User: The target is ribosomal RNA large subunit methyltransferase H from Maricaulis maris, possibly one domain of it: MRLRVAALGRIKSGPERTLVDDYLDRGTATGRAIGLGPFAESEIDTRSLKSSSDESRALAAGLDPGARIVLLDERGKALNSRQLARQIGQWRDEGCREAVFCIGGADGHDRSQLPQPDLMLSFGPAVFPHKLVRVMLAEQLYRAVSILAGTPYHRD

The starting design is an 87-residue minibinder: MDDKKKLRKAFKTLLEAAEMFADRAKEGGNEKLLLEVLNDFVKSFKDKPPDDPDFYEVFDENGFKFENIDDIERAIEILNELLEELQ

A model of the two together, with the target as the first chain:
């Protein structure tokens, strides 16, 4: 099962770019033996997008039928790393071809422009900058695959 | 909007970031890059701070600049104390 981070805007360079790439690469390598991956990122150019509705439509346009859809939203569920890993493992075992983790813009998602998500995921009550959310999500995906693979990255 | 609420929210956000990065830095492999990201996040606070002059004074006095994991842990202690005082 492919895992993809769908994000609004670009990280061109810097430590966030390096960290996101590193976590996705490590996730791809770790997941290969357990039917997970590749771990990828799609960046949506937002320069011509004017509203959260435009942003959400652009995200929705990139979603294949039958993909598992995760929206990052502060009102979502705060899963611990083992709970997230179990969810990913269940989707893989169900034969899903892709899980897509959608990061919204500054004003969040316009739910009217998106299909019903399979999961709404929260990183807590704090509102983080977009680049930081991308690093955090990439790390959490790598952590989840490490749990499923039984590798020593995650500690309780 | 209550100025103390804005200040509390800013310190809570920094605390949550610091705690998350401390855990990740301890797990190895990316300490230097994680410190750079945390310092860039702190700079974004200085560029768009809460509209509260007390934020600048507290922020500058405590010197939230991260060169190692011990700096993150010290910041967590300071932020917890500041948040208790703002109750």
């Amino acid at each position: 099962m492919r895992l993809r981070v769908a994000a609004l805007g670009r990280i061109k360079s810097g430590p966030e770019r390096t960290l996101v790439d590193d976590y996705l690469d490590r996730g791809t390598a770790t997941g290969r033996a357990i039917g997970l991956g590749p771990f990828a990122e799609s960046e949506i150019d937002t320069r011509s997008l004017k509203s959260s509705s435009d942003e959400s439509r652009a995200l929705a346009a990139g979603l294949d039928p039958g993909a598992r859809i995760v929206l990052l939203d502060e009102r979502g569920k705060a899963l611990n790393s083992r709970q997230l890993a179990r969810q990913i493992g269940q989707w893989r075992d169900e034969g899903c071809r892709e899980a897509v983790f959608c990061i919204g813009g500054a004003d969040g998602h316009d739910r009217s422009q998106l299909p019903q998500p399979d999961l709404m995921l929260s990183f807590g009550p704090a509102v983080f900058p977009h680049k930081l959310v991308r690093v955090m999500l990439a790390e959490q995906l790598y952590r989840a695959v490490s749990i499923l693979a039984g590798t020593p990255y995650h500690r309780d | 909007m209550d100025d103390k609420k804005k200040l509390r929210k800013a310190f809570k956000t920094l605390l949550e970031a610091a705690e998350m990065f401390a855990d990740r830095a301890k797990e190895g492999g990316n300490e230097k890059l994680l410190l750079e990201v945390l310092n860039d996040f702190v700079k974004s606070f200085k560029d768009k701070p809460p509209d509260d002059p007390d934020f600048y004074e507290v922020f500058d006095e405590n010197g939230f600049k991260f060169e190692n994991i011990d700096d993150i842990e010290r910041a967590i202690e300071i932020l917890n104390e500041l948040l208790e005082e703002l109750q």

Where do they meet?

Expert: All structures and binding effects here come from computer modelling, not from measurement. Binder helix 1 lies against target Ala126, Leu132, Met136 and Glu139, near Arg143. Helix 2 covers target Pro15, Glu16, Thr18 and Leu19 and extends to Pro129 and Leu132. Each variant is compared with the parent sequence, meaning the best design so far.

User: What does E27D+L33I+D40A do?

Expert: It is predicted to destabilize the complex, so the parent sequence stays. In the parent, binder Glu27 forms a salt bridge with target Arg143, binder Leu33 rests on target Pro15, Thr18 and Leu19, and binder Asp40 sits near the like-charged target Glu16. The variant cannot be placed reliably on the target, so there are no new contacts to show which mutation is responsible.

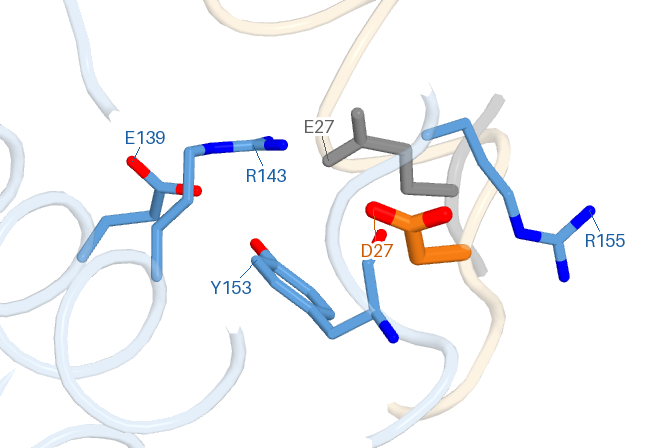
E27D is shown with target Glu139, Arg143, Tyr153 and Arg155, with the old side chain gray, the new one orange and target residues blue. In every panel, a dashed line is a polar contact in that particular model; the discussion ignores those that don't recur across predictions.

User: And R24M+E36Q?

Expert: This pair is predicted to stabilize the complex greatly, and both mutations are carried forward. Binder Arg24 has a salt bridge with target Glu139 but also lies close to the positive target Arg143. Met24 keeps the packing against Glu139 without a charge, while binder Gln36 touches target Pro15 just as Glu36 does. Elsewhere, binder Phe21 gains target Met136, binder Glu27 loses its salt bridge, and binder Val37 loses target Leu19. Relief of charge repulsion may explain the gain, though neither mutation is tested alone.

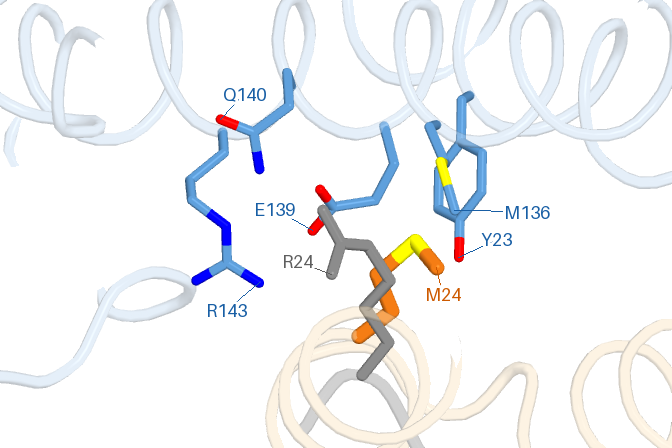
R24M is shown with target Tyr23, Met136, Glu139, Gln140 and Arg143.

User: What about M20R?

Expert: It is predicted to be helpful and joins the parent sequence. Met20, on binder helix 1, touches target Met136. Arg20 keeps that contact, lies against target Phe123 and hydrogen-bonds to its backbone. Binder Glu16 also picks up target Phe128. Arginine probably suits this spot because its long stem packs much like methionine while its tip donates a hydrogen bond.

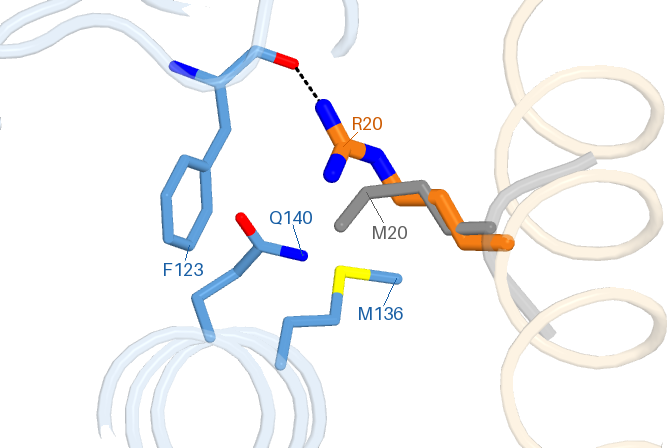
M20R appears beside target Phe123, Met136 and Gln140.

User: How does T13F+L33V+Q36L fare?

Expert: The prediction is strong destabilization, and the variant is dropped. On binder helix 1, Thr13 touches target Ala126 and Phe128, whereas Phe13 touches Ala126 and Val127. On helix 2, Val33 and Leu36 keep their predecessors' partners. Binder Phe21 loses target Met136, and binder Asn30 loses both target Leu19 and a hydrogen bond to target Asp22. The bulky ring may nudge the binder out of place, but the three effects cannot be separated.

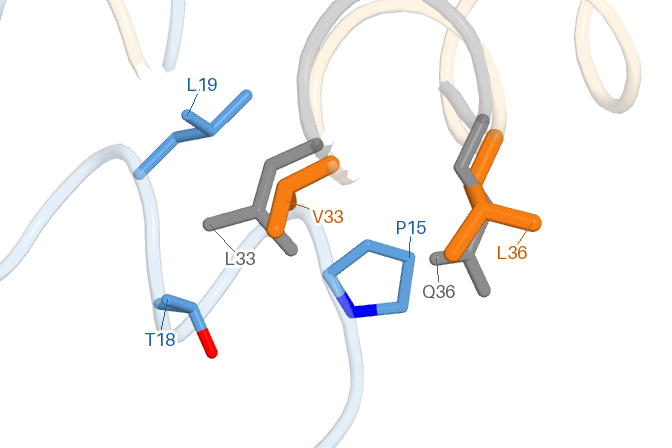
L33V and Q36L are shown with target Pro15, Thr18 and Leu19.

User: What happens with F21M+Q36P?

Expert: It is predicted to be harmful and is not kept. Binder Phe21 spans target Leu132 and Met136, while Met21 reaches only Leu132. Binder Pro36 just grazes target Pro15, which Gln36 contacts more fully. Proline also lacks the backbone hydrogen that helices use for hydrogen bonding, so thinner packing, a disturbed helix 2 or both could be the cause.

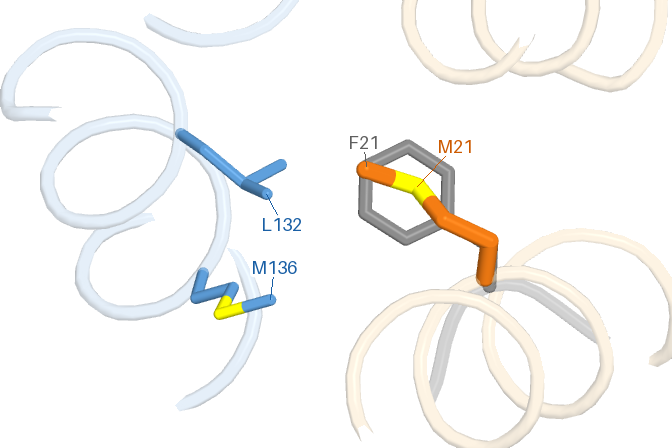
F21M is drawn with target Leu132 and Met136.

User: And D60N?

Expert: This mutation is predicted to be harmless but brings no gain, so the parent sequence stands. Position 60 is on binder helix 3, where neither aspartate nor asparagine makes lasting contact with the target.

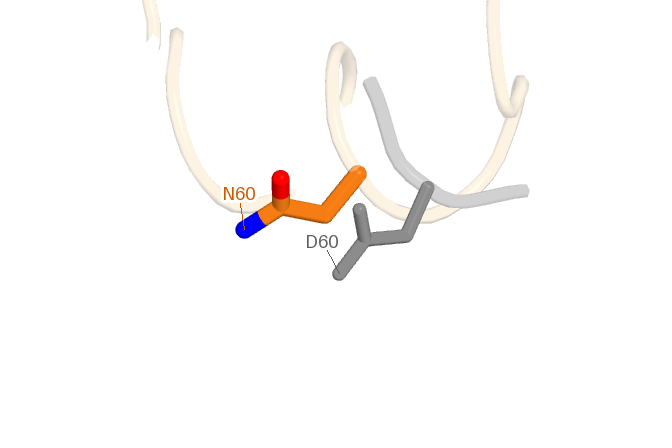
D60N is shown, with no target residue near enough to draw.

User: What does M24Y do?

Expert: It is predicted to destabilize the complex severely, and Met24 stays. That binder methionine lies against target Glu139, but the tyrosine variant yields no dependable arrangement of the complex. Since methionine also fares better than arginine, albeit alongside E36Q, the site may prefer a flexible, uncharged chain over either a rigid ring or a positive charge.

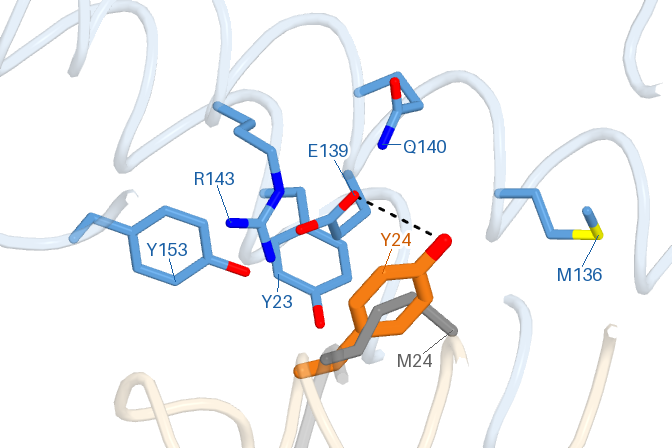
M24Y is shown among target Tyr23, Met136, Glu139, Gln140, Arg143 and Tyr153.

User: How about E16R+L33I+D40G?

Expert: Together these are predicted to be harmful, and none is kept. Binder Arg16 touches target Ala126 and Phe128, as the glutamate it replaces does. Binder Ile33 holds target Pro15 and Leu19 but loses Thr18, and binder Met24 gains target Tyr23. Gly40 removes the binder's negative charge near target Glu16, but glycine tends to loosen helices. That, or the poorer reach of isoleucine, may outweigh any electrostatic relief.

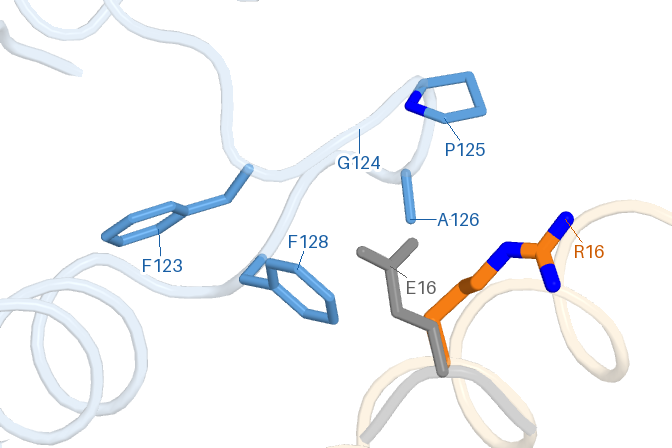
E16R appears with target Phe123, Gly124, Pro125, Ala126 and Phe128.

User: And V37F?

Expert: It is predicted to be very harmful, so valine remains. In the parent sequence, Val37 on binder helix 2 nestles against target Pro15 and Glu16 and, in this comparison, Leu19. With phenylalanine, the binder's placement becomes uncertain. A likely reason is that the space is too small for a ring.

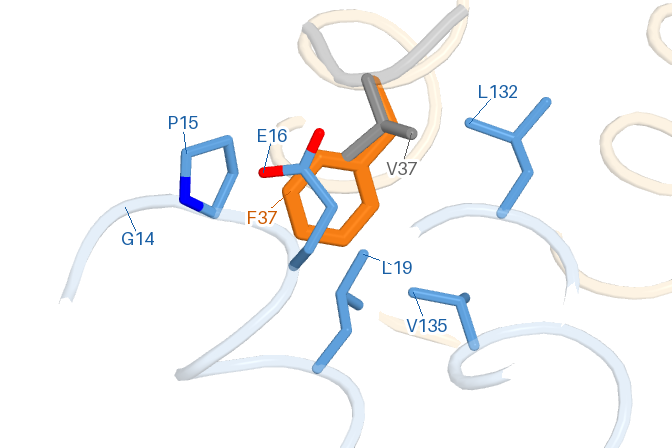
V37F is overlaid on the parent's pose, with target Gly14, Pro15, Glu16, Leu19, Leu132 and Val135.

User: What comes of T13S+N30D+L34A?

Expert: A large destabilization is predicted, and the parent sequence is unchanged. Binder Asn30, in a loop, and Leu34, on helix 2, both touch target Leu19, and Asn30 hydrogen-bonds to target Asp22. Asp30 and Ala34 lose all of this, while binder Ser13 keeps target Phe128 but not Ala126. The binder shifts, its Glu16 leaves target Phe128, and its Arg20 loses the backbone hydrogen bond. Reduced cover of Leu19 and repulsion from Asp22 are both plausible causes.

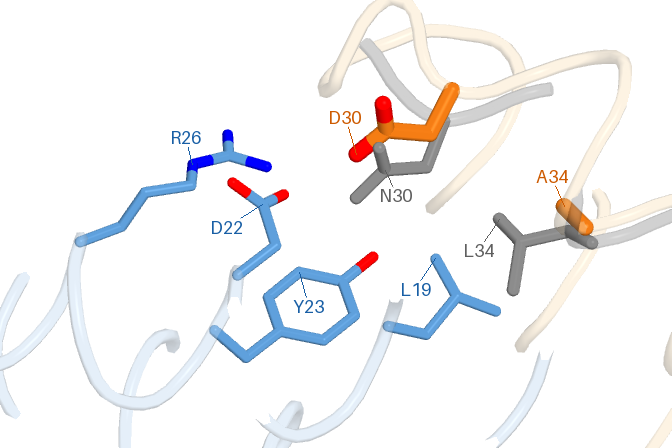
N30D and L34A are shown with target Leu19, Asp22, Tyr23 and Arg26.

User: What about T13A+E27A+L82A?

Expert: This variant is predicted to stabilize the complex and becomes the parent sequence. Binder Ala13 only brushes target Ala126 and Phe128, where Thr13 sits more snugly. Binder Glu27 touches target Tyr153 and Arg155, and Ala27 keeps just Tyr153. Position 82, on helix 4, has no regular target contact either way. Binder Met24 gains target Met136 and binder Phe41 gains target Phe128, although binder Asn30 loses target Leu19 and Asp22. Smaller side chains may let the hydrophobic residues settle better, but no single mutation can take the credit.

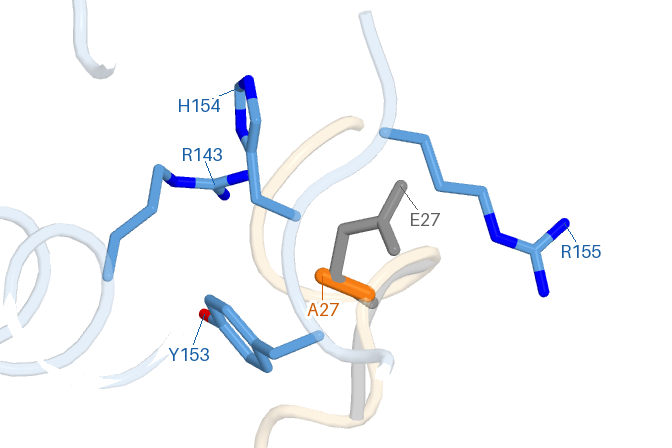
E27A is drawn with target Arg143, Tyr153, His154 and Arg155.

User: And K12L+L33K?

Expert: The pair is predicted to be harmless, with no gain, and is not adopted. Position 12 on binder helix 1 makes no consistent target contact with either residue. Binder Lys33 touches target Pro15, Thr18 and Leu19 just as Leu33 does, presumably through the hydrocarbon part of its chain.

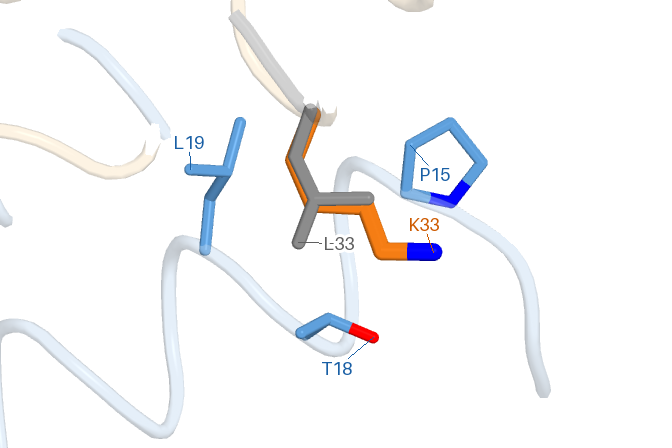
L33K is shown with target Pro15, Thr18 and Leu19.

User: What does K12L do alone?

Expert: Predicted stability is about the same, so Lys12 stays. Unlike the lysine, binder Leu12 skims target Ala126, while binder Phe41 loses target Phe128. This result suggests that L33K is also roughly neutral in the previous pair.

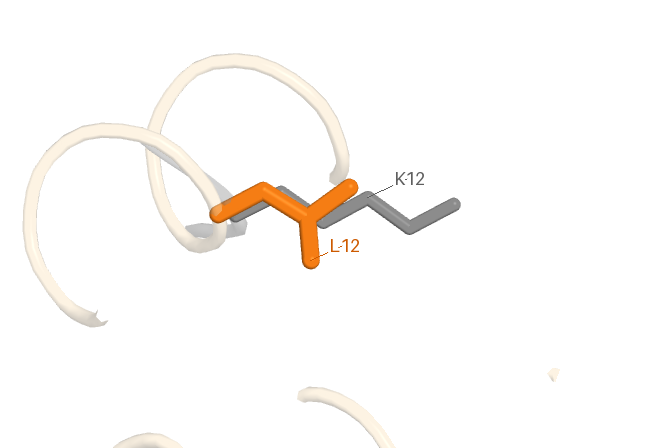
K12L is shown, with no target residue within drawing range.

User: How does L7V+L33K+D52S fare?

Expert: It is predicted to leave the complex about as stable, and the parent sequence holds. Binder positions 7, on helix 1, and 52, in a loop, do not engage the target before or after. Binder Lys33 again preserves leucine's contacts with target Pro15, Thr18 and Leu19.

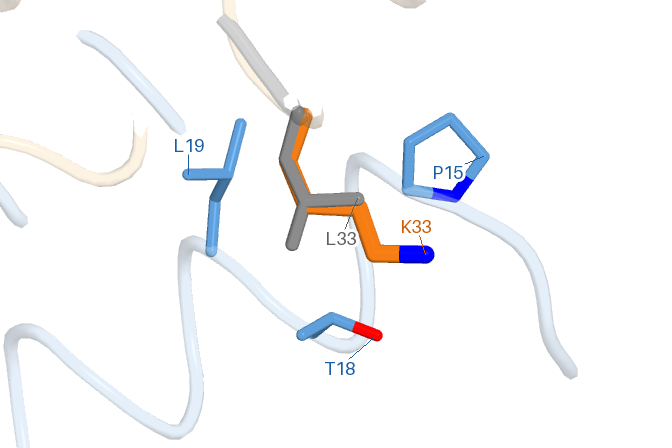
L33K in this variant appears beside target Pro15, Thr18 and Leu19.

User: And E16Y+L34Q+F41I?

Expert: It is predicted to be very harmful and is discarded. Binder Tyr16 adds target Phe123 and Met136 to the existing Phe128 contact, and binder Gln34 keeps target Leu19 while hydrogen-bonding to target Tyr23. However, binder Ile41 retains only target Leu132, giving up Phe128 and Pro129. Binder Arg20 loses its backbone hydrogen bond, and both it and Phe21 lose target Met136. The tyrosine may crowd Arg20 away from its partners, and the new contacts apparently do not make up for the losses.

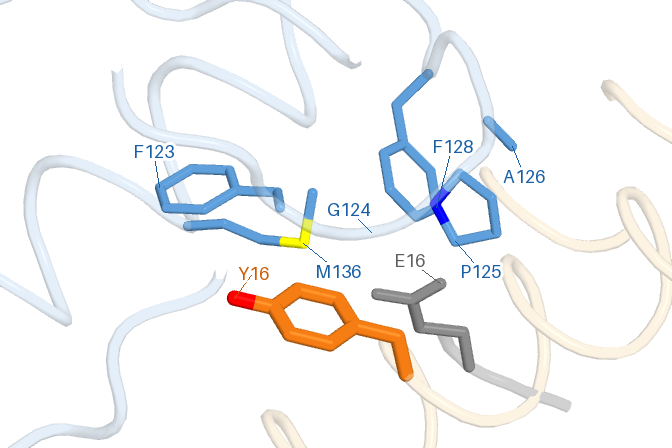
E16Y is shown with target Phe123, Gly124, Pro125, Ala126, Phe128 and Met136.

User: Which design is best overall?

Expert: The one carrying T13A+M20R+R24M+E27A+E36Q+L82A, whose complex is confidently modelled and predicted to be far more stable than the starting one: MDDKKKLRKAFKALLEAAERFADMAKAGGNEKLLLQVLNDFVKSFKDKPPDDPDFYEVFDENGFKFENIDDIERAIEILNEALEELQ

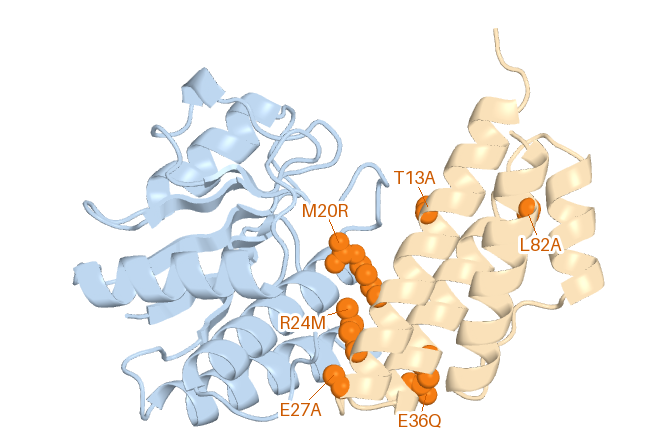
The whole final complex is shown with the target pale blue, the binder pale orange and side chains that differ from the start as orange spheres.

User: So what does this target want from a binder?

Expert: On binder helix 1, the predictions favor arginine at 20 to reach the backbone of target Phe123, the one gain traced to a single mutation. They also favor phenylalanine at 21 across target Leu132 and Met136, and a flexible, neutral methionine at 24 against target Met136 and Glu139. Alanines at 13 and 27 do well in combination, and binder Asp23 forms a salt bridge with target Arg143 in the final model.

On helix 2, they favor a compact valine at 37 against target Pro15 and Glu16, leucine at 34 on target Leu19, glutamine at 36 on target Pro15, and phenylalanine at 41 over target Phe128, Pro129 and Leu132. Position 33 accepts leucine or lysine.

The clearest things to avoid are aromatic rings at binder positions 24 and 37. With less certainty, because these mutations come in groups, the predictions also disfavor rings at 13 and 16, beta-branched residues at 33, proline or glycine within helix 2, and trimming the hydrophobic side chains at 21, 34 and 41.